Reshaping a nanobody against profilin-1

The target is profilin-1 (pfn-1) from Caenorhabditis elegans: MSGWNAYIDTMTAAAPSIKRCAIVGAADGSVWARTEADNVFKASEEELKTFVALFNDVTQVPAKGADIEGVHYVVPRTEESLIFGKKENTGFFAVKTKSAVLIAVYEGPNEVAAQVRKAVESMQTYLNNAGY

The starting nanobody, numbered sequentially rather than by an antibody scheme, is: EVQLVESGGGLVQPGGSLTLSCAASGFTFDDYALAWYRQAPGKKRELVAGISSGGDTVYMDSVKGRFTISRDNAKNSVYLQMNSLRAEDTAVYYCAAPLEPPSGYGFDYWGQGTLVTVSS

Modelled complex:
């Protein structure tokens, strides 16, 4: 998965408020790339398997919320390929491509959230166009 | 017309309790998550508590164990029970809904707010 780390760097550079992020397999939640070192994305394989399965029916997610890195978020709304969660001054965006789910955890106000969404959706589009 | 109308704010002593209420109209209340935000003078609004359409909850760490969010879908209302109040809880409290984000995602529609003052 050596080339996937470049996509992590691209997303974090595009939206500096992203604290941690990952690219995981849509079928099984396997980690293709993630932030490392001081900002390690720390979700277990079992948690990621559960998380990516939310995309099988996004309409059910707002009723239940979502968990990432052991943190529970309220999900205000979803879109067909997008899940967004909030807790305190933090949140996440997750988007699905053909083969992957991109997850970005950020801190900041709603203005920051728009930048994070733009960063992950730009990468979603790129990966979909590349066949992923 | 969408309306969120907060009530129940007031002056209370440290250690006291208040219940805030938010009456909602103009949208299908049962389908939406609701939240309470607060804004202290000179500070940014912060998410205090949220409740999903299915009743699942989230809280900011500083209020966990002291505040309880709940909803009554029959009355189109969301509540914030505030116990063990502290001076730092002094703020205008806003009820919020995620009806249409203009520039981002979150709870992007809110009412006029209700003032809570915690002071001896």
């Amino acid at each position: 998965m050596s080339g996937w780390n470049a996509y992590i760097d691209t997303m974090t550079a595009a939206a500096p408020s992203i604290k941690r992020c990952a690219i995981v397999g849509a079928a099984d939640g396997s980690v293709w790339a993630r932030t490392e070192a001081d900002n390690v994305f720390k979700a277990s394989e079992e948690e990621l398997k559960t998380f990516v399965a939310l995309f099988n029916d996004v309409t059910q997610v707002p009723a239940k919320g979502a968990d990432i890195e052991g943190v529970h978020y309220v999900v205000p709304r979803t879109e067909e390929s997008l899940i967004f969660g909030k807790k305190e001054n933090t949140g996440f965006f997750a988007v699905k491509t053909k083969s992957a789910v991109l997850i970005a955890v950020y801190e900041g106000p709603n203005e920051v959230a728009a930048q994070v969404r733009k960063a992950v959706e730009s990468m979603q589009t790129y990966l979909n166009n590349a066949g992923y | 017309e969408v309306q969120l109308v907060e009530s129940g704010g007031g002056l209370v002593q440290p250690g006291g309790s208040l219940t805030l209420s938010c009456a909602a109209s103009g949208f299908t209340f049962d389908d939406y998550a609701l939240a309470w935000y607060r804004q202290a003078p000179g500070k940014k609004r912060e998410l205090v508590a949220g409740i999903s359409s299915g009743g699942d909850t989230v809280y900011m760490d500083s209020v966990k164990g002291r505040f309880t969010i709940s909803r009554d879908n029959a009355k189109n209302s969301v509540y914030l029970q505030m116990n063990s109040l502290r001076a730092e809880d002094t703020a205008v409290y806003y009820c919020a809904a995620p009806l249409e984000p203009p520039s981002g995602y979150g709870f992007d529609y809110w009412g006029q707010g209700t003032l809570v003052t915690v002071s001896s």

Every structure and binding outcome here is a computed prediction, not a measurement.

1. The first variant changes the binder's Asp56 to Asn in CDR2, and Glu100 to Pro and Ser103 to Tyr in CDR3. The starting design has no reliable placement on the target, so the old residues have no assignable contacts. Once these substitutions are made, the binder is predicted to grip just as poorly. Its placement stays uncertain, and the starting design remains the baseline.

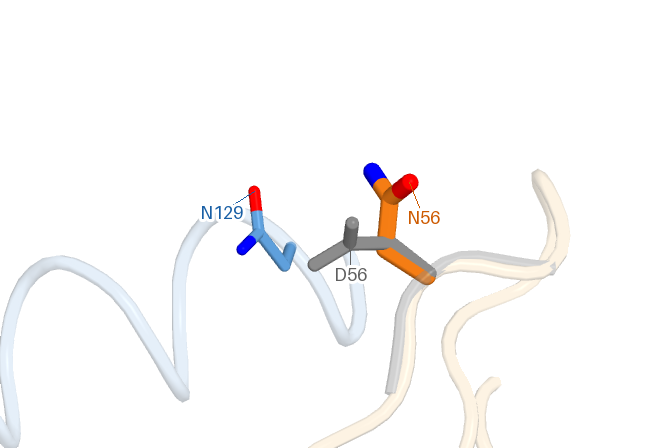
Asp56 to Asn near target Asn129, with the old binder overlaid on the new pose, the old side chain gray, the new orange and the target blue. Here and below, any dashes link polar atoms that lie close in one sampled model; the description keeps to bonds found in a majority of the models.

2. This variant changes Pro102 to Gly in CDR3, again with no known contacts to start from. Relative to the baseline, the substitution strengthens the predicted association. The binder now settles into a defined pose, with the Gly102 backbone hydrogen-bonded to target Arg117. Glycine's flexibility may help this particular version of the loop reach the surface. The variant becomes the baseline.

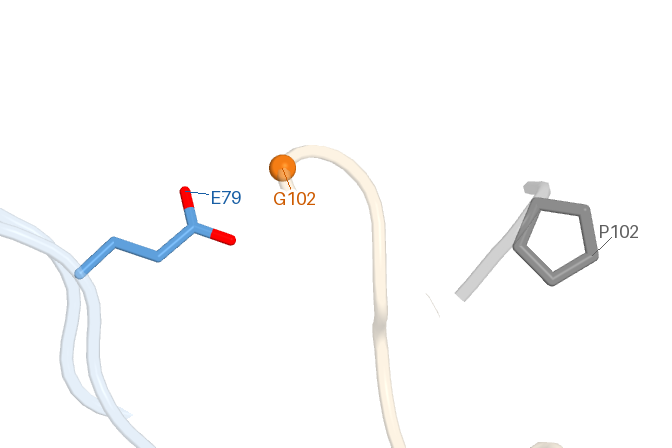
Pro102 to Gly near target Glu79, with the old binder overlaid on the new pose.

3. Here the substitutions are Gly54 to Met, Asp56 to Ile, Val58 to Ile, Glu100 to Ser and Tyr105 to Asn. In the baseline, Gly54 grazes target Ala63, Asp56 lies against target Lys64 and hydrogen-bonds to His72, and Val58 covers target His72, Tyr73 and Val74. Glu100 makes a backbone hydrogen bond to target Arg77, while Tyr105 rests on target Phe93, Asn110, Ala113 and Ala114. Adding these substitutions should make binding much weaker. No dependable pose survives. Losing both a polar contact and a broad aromatic surface is a plausible cause, though neither is isolated. The baseline stays.

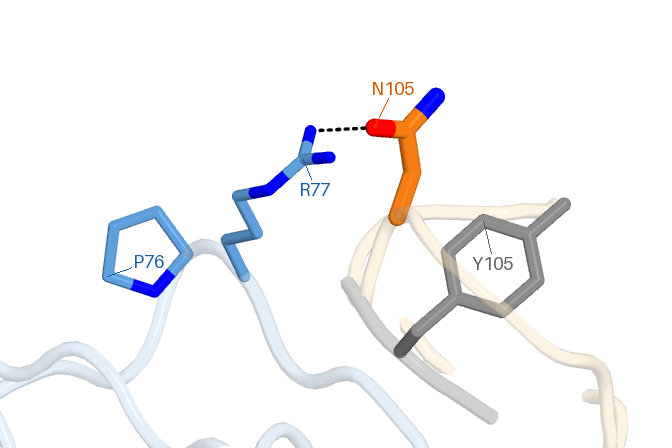
Tyr105 to Asn near target Pro76 and Arg77, with the old binder overlaid on the new pose.

4. Next come Asp56 to Ser, Glu100 to Pro and Gly102 to Pro. The old residues hydrogen-bond to target His72, Arg77 and Arg117 respectively, the latter two through their backbones. With these changes, the binder is expected to grip more loosely than the baseline does. Its pose becomes uncertain. Serine may be too short to replace aspartate, or consecutive prolines at 100 to 102 may overconstrain CDR3. Nothing is carried forward.

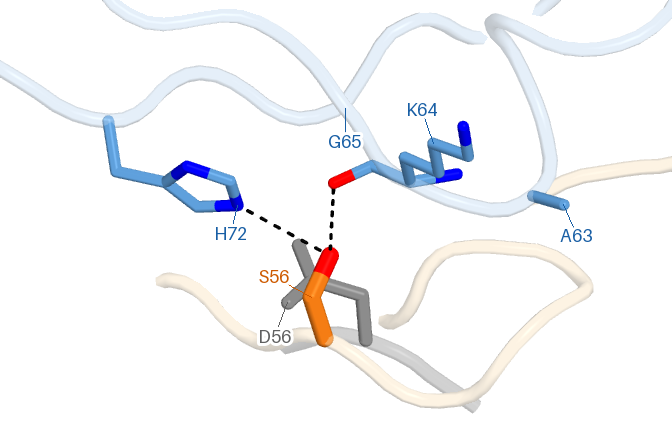
Asp56 to Ser beside target Ala63, Lys64, Gly65 and His72.

5. This variant combines Gly55 to Met, Val58 to Met, Pro98 to Trp, Tyr105 to Trp and Gly106 to Trp. Gly55 brushes target Ala63, and Gly106 brushes target Pro76, Phe84 and Lys86. Pro98 sits on target Pro76 and bonds through its backbone to Arg77, while Val58 and Tyr105 make the contacts described above. Compared with the baseline, the set greatly weakens the modelled association. The binder can no longer be placed reliably, perhaps because every replacement adds bulk at the interface. The variant is dropped.

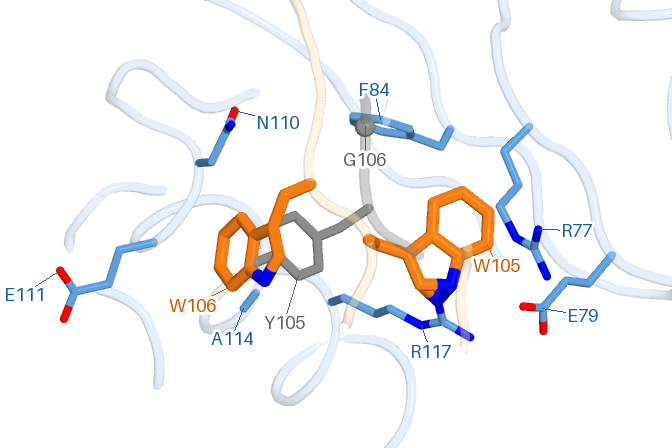
Tyr105 to Trp and Gly106 to Trp among target residues including Arg77, Phe84, Asn110 and Arg117.

6. Now the substitutions are Ser52 to Gly, Leu99 to Lys, Gly102 to Pro, Ser103 to Glu and Tyr109 to Ser. Ser52 hydrogen-bonds to the backbone of target Pro62 and Ala63, Gly102 bonds to target Arg117, and Ser103 skims target Arg77, Glu79 and Arg117. Leu99 and Tyr109 make no lasting contact. Together, the changes should make binding much tighter.

The backbones of Lys99 and Glu103 now hydrogen-bond to target Arg77, and Pro102 keeps the bond to target Arg117, so proline is acceptable in this setting. Gly52 only grazes target Pro62 and Val74, and Ser109 stays clear. Elsewhere, binder Tyr32 meets target Arg77, Ala33 forms a backbone hydrogen bond with target Pro76, and Ser53 settles on target Pro62. Glu100 loses its bond to target Arg77, and Tyr105 leaves target Asn110. The loops seem to reseat together, but no single substitution can take the credit. This is the new baseline.

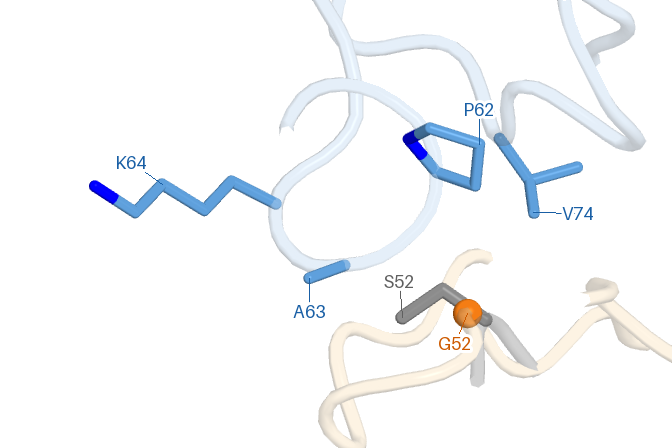
Ser52 to Gly beside target Pro62, Ala63, Lys64 and Val74.

7. Asp30 to Asn in CDR1 is paired with Ser53 to Thr in CDR2. Asp30 has no stable contact, whereas Ser53 rests on target Pro62 and hydrogen-bonds to the backbone there and at Ala63. Once both are changed, the predicted grip is looser than the baseline's. Thr53 keeps serine's contacts, and Asn30 makes none. However, framework Leu47 leaves target Lys86, Lys87 and Glu88, and the binder's own Lys64 approaches the like-charged target Lys87. These costs may outweigh new contacts from Tyr105 to target Phe93 and from Asp108 to target Asn110. Neither substitution is kept.

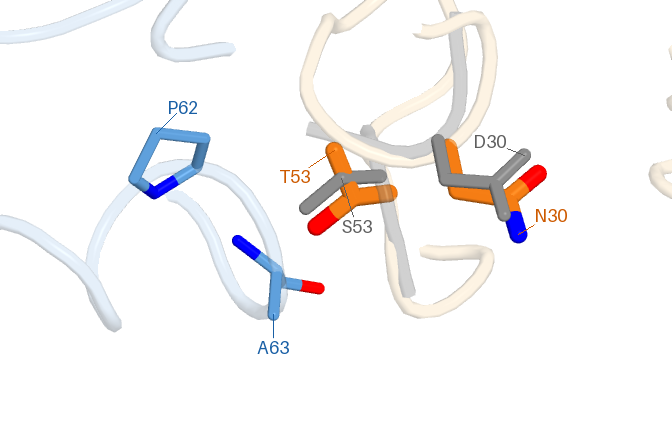
Ser53 to Thr and Asp30 to Asn, with target Pro62 and Ala63.

8. This variant carries Leu34 to Met, Ser53 to Thr and Pro101 to Ala. Leu34 has no steady partner, Ser53 holds target Pro62 and Ala63, and Pro101 lies against target Arg77 and Glu79. Relative to the baseline, the predicted association is essentially unaltered. Met34 adds no contact, Thr53 behaves like serine, and Ala101 only skims target Arg77. Tyr105 trades target Arg117 for Phe93 and Asn110, so gains and losses may cancel. The baseline stands.

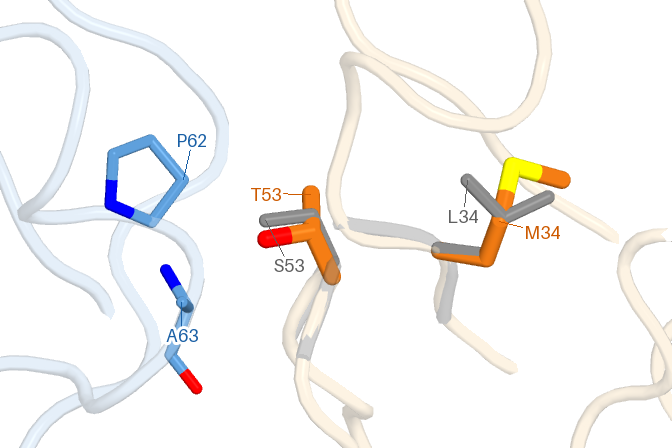
Ser53 to Thr and Leu34 to Met, with target Pro62 and Ala63.

9. Leu34 to Met now comes with Val58 to Ile and Ser109 to Tyr. Of the old residues, only Val58 steadily touches the target, along His72 to Val74. Adding these substitutions should make binding slightly tighter. Yet Ile58 retains only target Val74, Met34 and Tyr109 make no steady contact, and framework Asp61 loses its salt bridge to target Lys87. The contacts do not explain the gain. All three are carried forward.

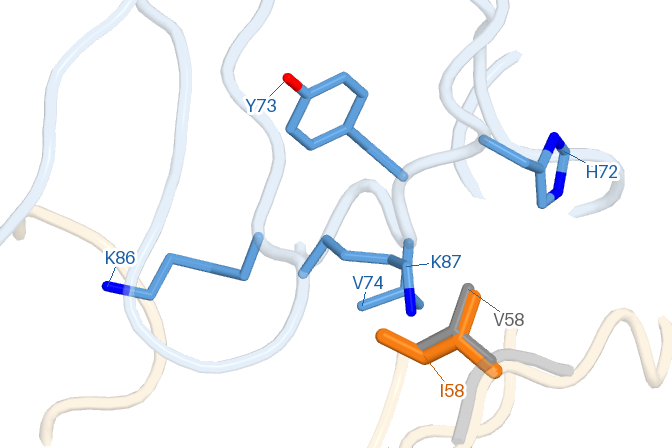
Val58 to Ile beside target His72, Tyr73, Val74, Lys86 and Lys87.

10. Ile58 to Val is combined with Tyr59 to Phe. Ile58 rests on target Val74, and the Tyr59 backbone hydrogen-bonds to target Lys87. With both changes, the binder is expected to grip about as tightly as the baseline does. Val58 spans target His72 to Val74 and reaches Lys87, and the Asp61 salt bridge returns, but Phe59 loses the hydrogen bond. This may be an even trade, and the baseline stays.

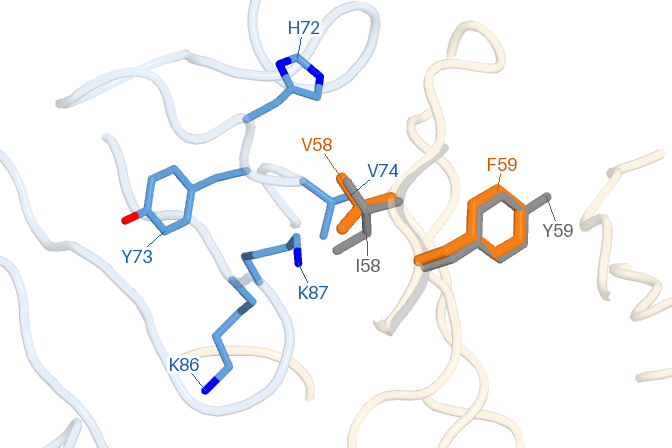
Ile58 to Val and Tyr59 to Phe near target His72, Val74 and Lys87.

11. Ile58 to Val appears alone, replacing the side chain on target Val74. Against the baseline, it leaves the modelled association about the same. Valine regains target His72 and Tyr73, and the Asp61 salt bridge re-forms. Either branched hydrophobic residue apparently suits this strand, and extra contacts need not improve a design. The baseline keeps Ile58.

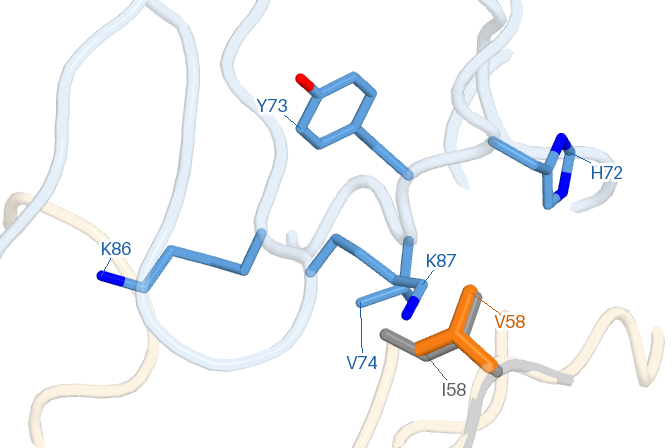
Ile58 to Val beside target His72, Tyr73 and Val74.

12. Gly55 to Asp alters a CDR2 residue that lightly touches target Ala63. The substitution should make binding no different. Aspartate touches just as lightly, suggesting room for its side chain, although Tyr59 loses its backbone bond to target Lys87. Gly55 is retained.

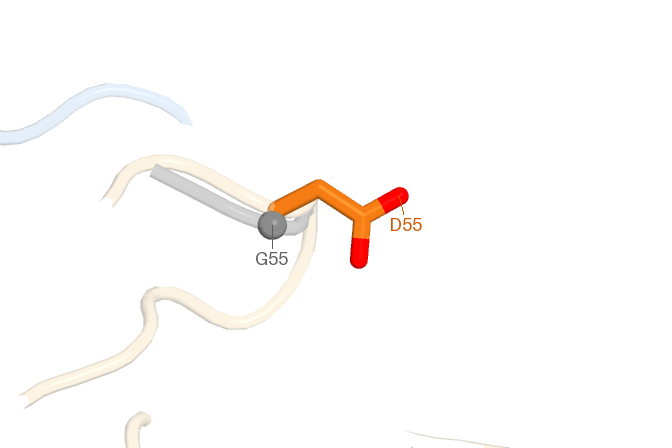
Gly55 to Asp, with no target residue near enough to draw.

13. Ser53 to Tyr changes the residue holding target Pro62 and Ala63. Once it is made, the binder is predicted to grip about as firmly as before. Tyr53 keeps the backbone bond with target Pro62, lies against Ala63 and now hydrogen-bonds to the backbone of target Thr59. Ile58 also gains target Tyr73 and Lys87. The preserved backbone bond may matter more than side-chain size. The baseline is unchanged.

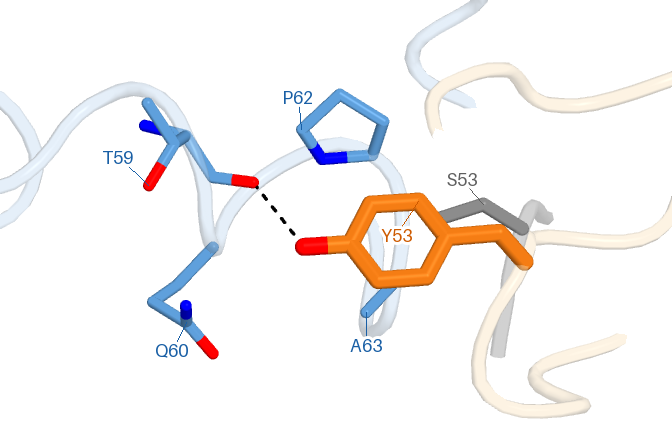
Ser53 to Tyr beside target Thr59, Gln60, Pro62 and Ala63.

14. Gly54 to Ala accompanies Ile58 to Val. Gly54 skims target Pro62 and Ala63, while Ile58 sits on target Val74. Relative to the baseline, the pair does not appreciably alter the predicted association. Ala54 nestles against target Ala63, Ser53 gains a hydrogen bond to the target Pro62 backbone, and valine's wider contacts return along with the Asp61 salt bridge. A methyl group seems to fit without adding much. Neither change is kept.

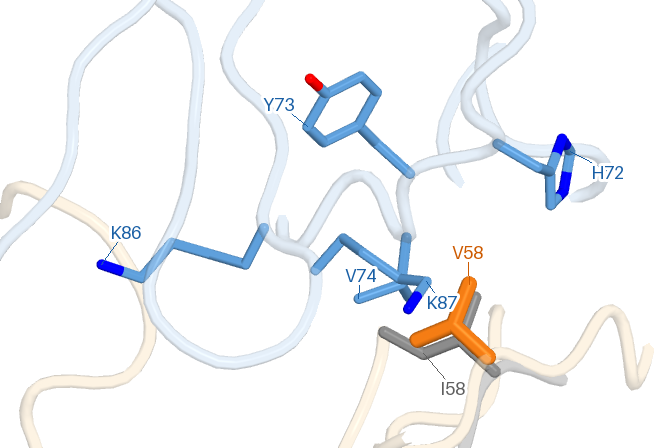
Ile58 to Val near target His72, Val74 and Lys87.

15. Ser53 to Thr joins Ile58 to Val, changing the residues on target Pro62 and Ala63 and on target Val74. Adding the pair should make binding slightly tighter. Thr53 preserves serine's contacts, Val58 covers target His72 to Val74, and Asp61 again pairs with target Lys87. Since valine alone is neutral, threonine probably tips the balance here. The contacts do not show why, and variants 7 and 8 suggest that its benefit depends on context. This becomes the baseline.

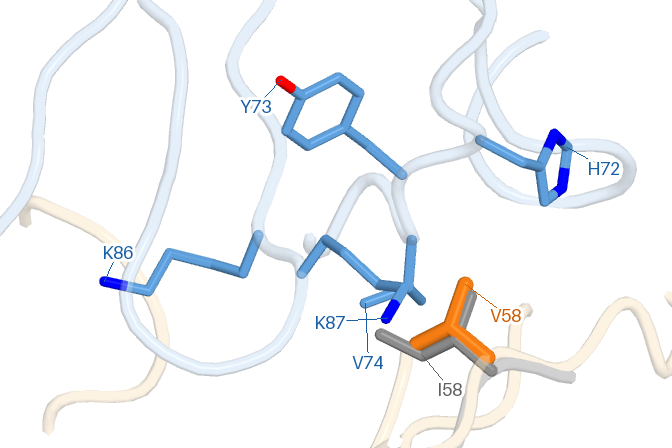
Ile58 to Val with target His72, Tyr73, Val74, Lys86 and Lys87.

16. Asp30 to Asn is made alone, at a position without steady target contact. With it, the binder is expected to grip about as tightly as the baseline does. Asn30 also finds no partner, so the charge here probably matters little. Asp30 stays.

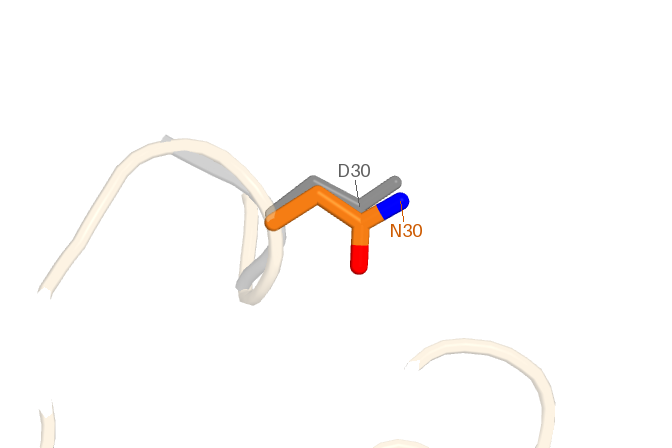
Asp30 to Asn, with no target residue near enough to draw.

17. Asp31 to Val comes with Gly54 to Ala. Asp31 brushes target Pro76, and Gly54 brushes target Pro62 and Ala63. Compared with the baseline, the computed association is about the same. Val31 grazes target Pro62 and Ala54 again rests on target Ala63, contacts apparently too modest to matter. Neither is adopted.

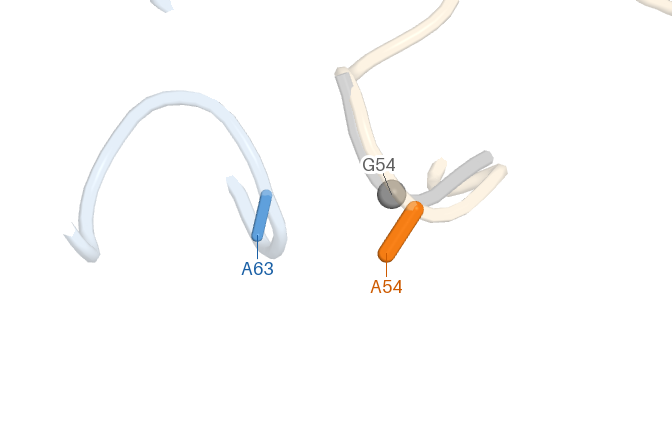
Gly54 to Ala beside target Ala63.

The best design overall is variant 15: EVQLVESGGGLVQPGGSLTLSCAASGFTFDDYAMAWYRQAPGKKRELVAGIGTGGDTVYMDSVKGRFTISRDNAKNSVYLQMNSLRAEDTAVYYCAAPKEPPEGYGFDYWGQGTLVTVSS

It is predicted to bind far better than the start, with a confidently modelled interface. Its net substitutions are Leu34 to Met, Ser52 to Gly, Ser53 to Thr, Leu99 to Lys and Ser103 to Glu.

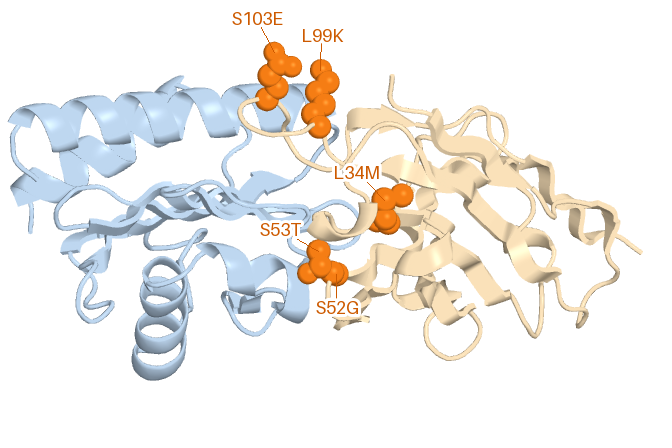
The final complex, with the target pale blue, the binder pale orange and side chains that differ from the start as orange spheres.

Against this target, the predictions favor a CDR3 that presents its backbone to arginines: binder positions 99 and 103 to target Arg77, and 102 and 104 to target Arg117. Ring-shaped side chains surround these bonds, with Tyr32 and Pro101 on target Arg77, Pro98 and Phe107 on target Pro76, and Tyr105 on the target helix at Ala113, Ala114 and Arg117. Binder Ala33 adds a backbone bond to target Pro76.

In CDR2, the favored design has glycine at 52 and threonine at 53 by target Pro62, although serine and tyrosine also fit at 53. Aspartate at 56 bonds to target His72, and valine or isoleucine at 58 covers target Val74. In the framework, Leu47 lies against target Lys86 to Glu88, while the Asp61 salt bridge appears dispensable. Binder positions 30, 31, 54 and 55 tolerate modest changes. The predictions disfavor crowding the loops with bulky residues, replacing Asp56 or Tyr105, and running prolines through 100 to 102, though each warning rests on substitutions made in groups.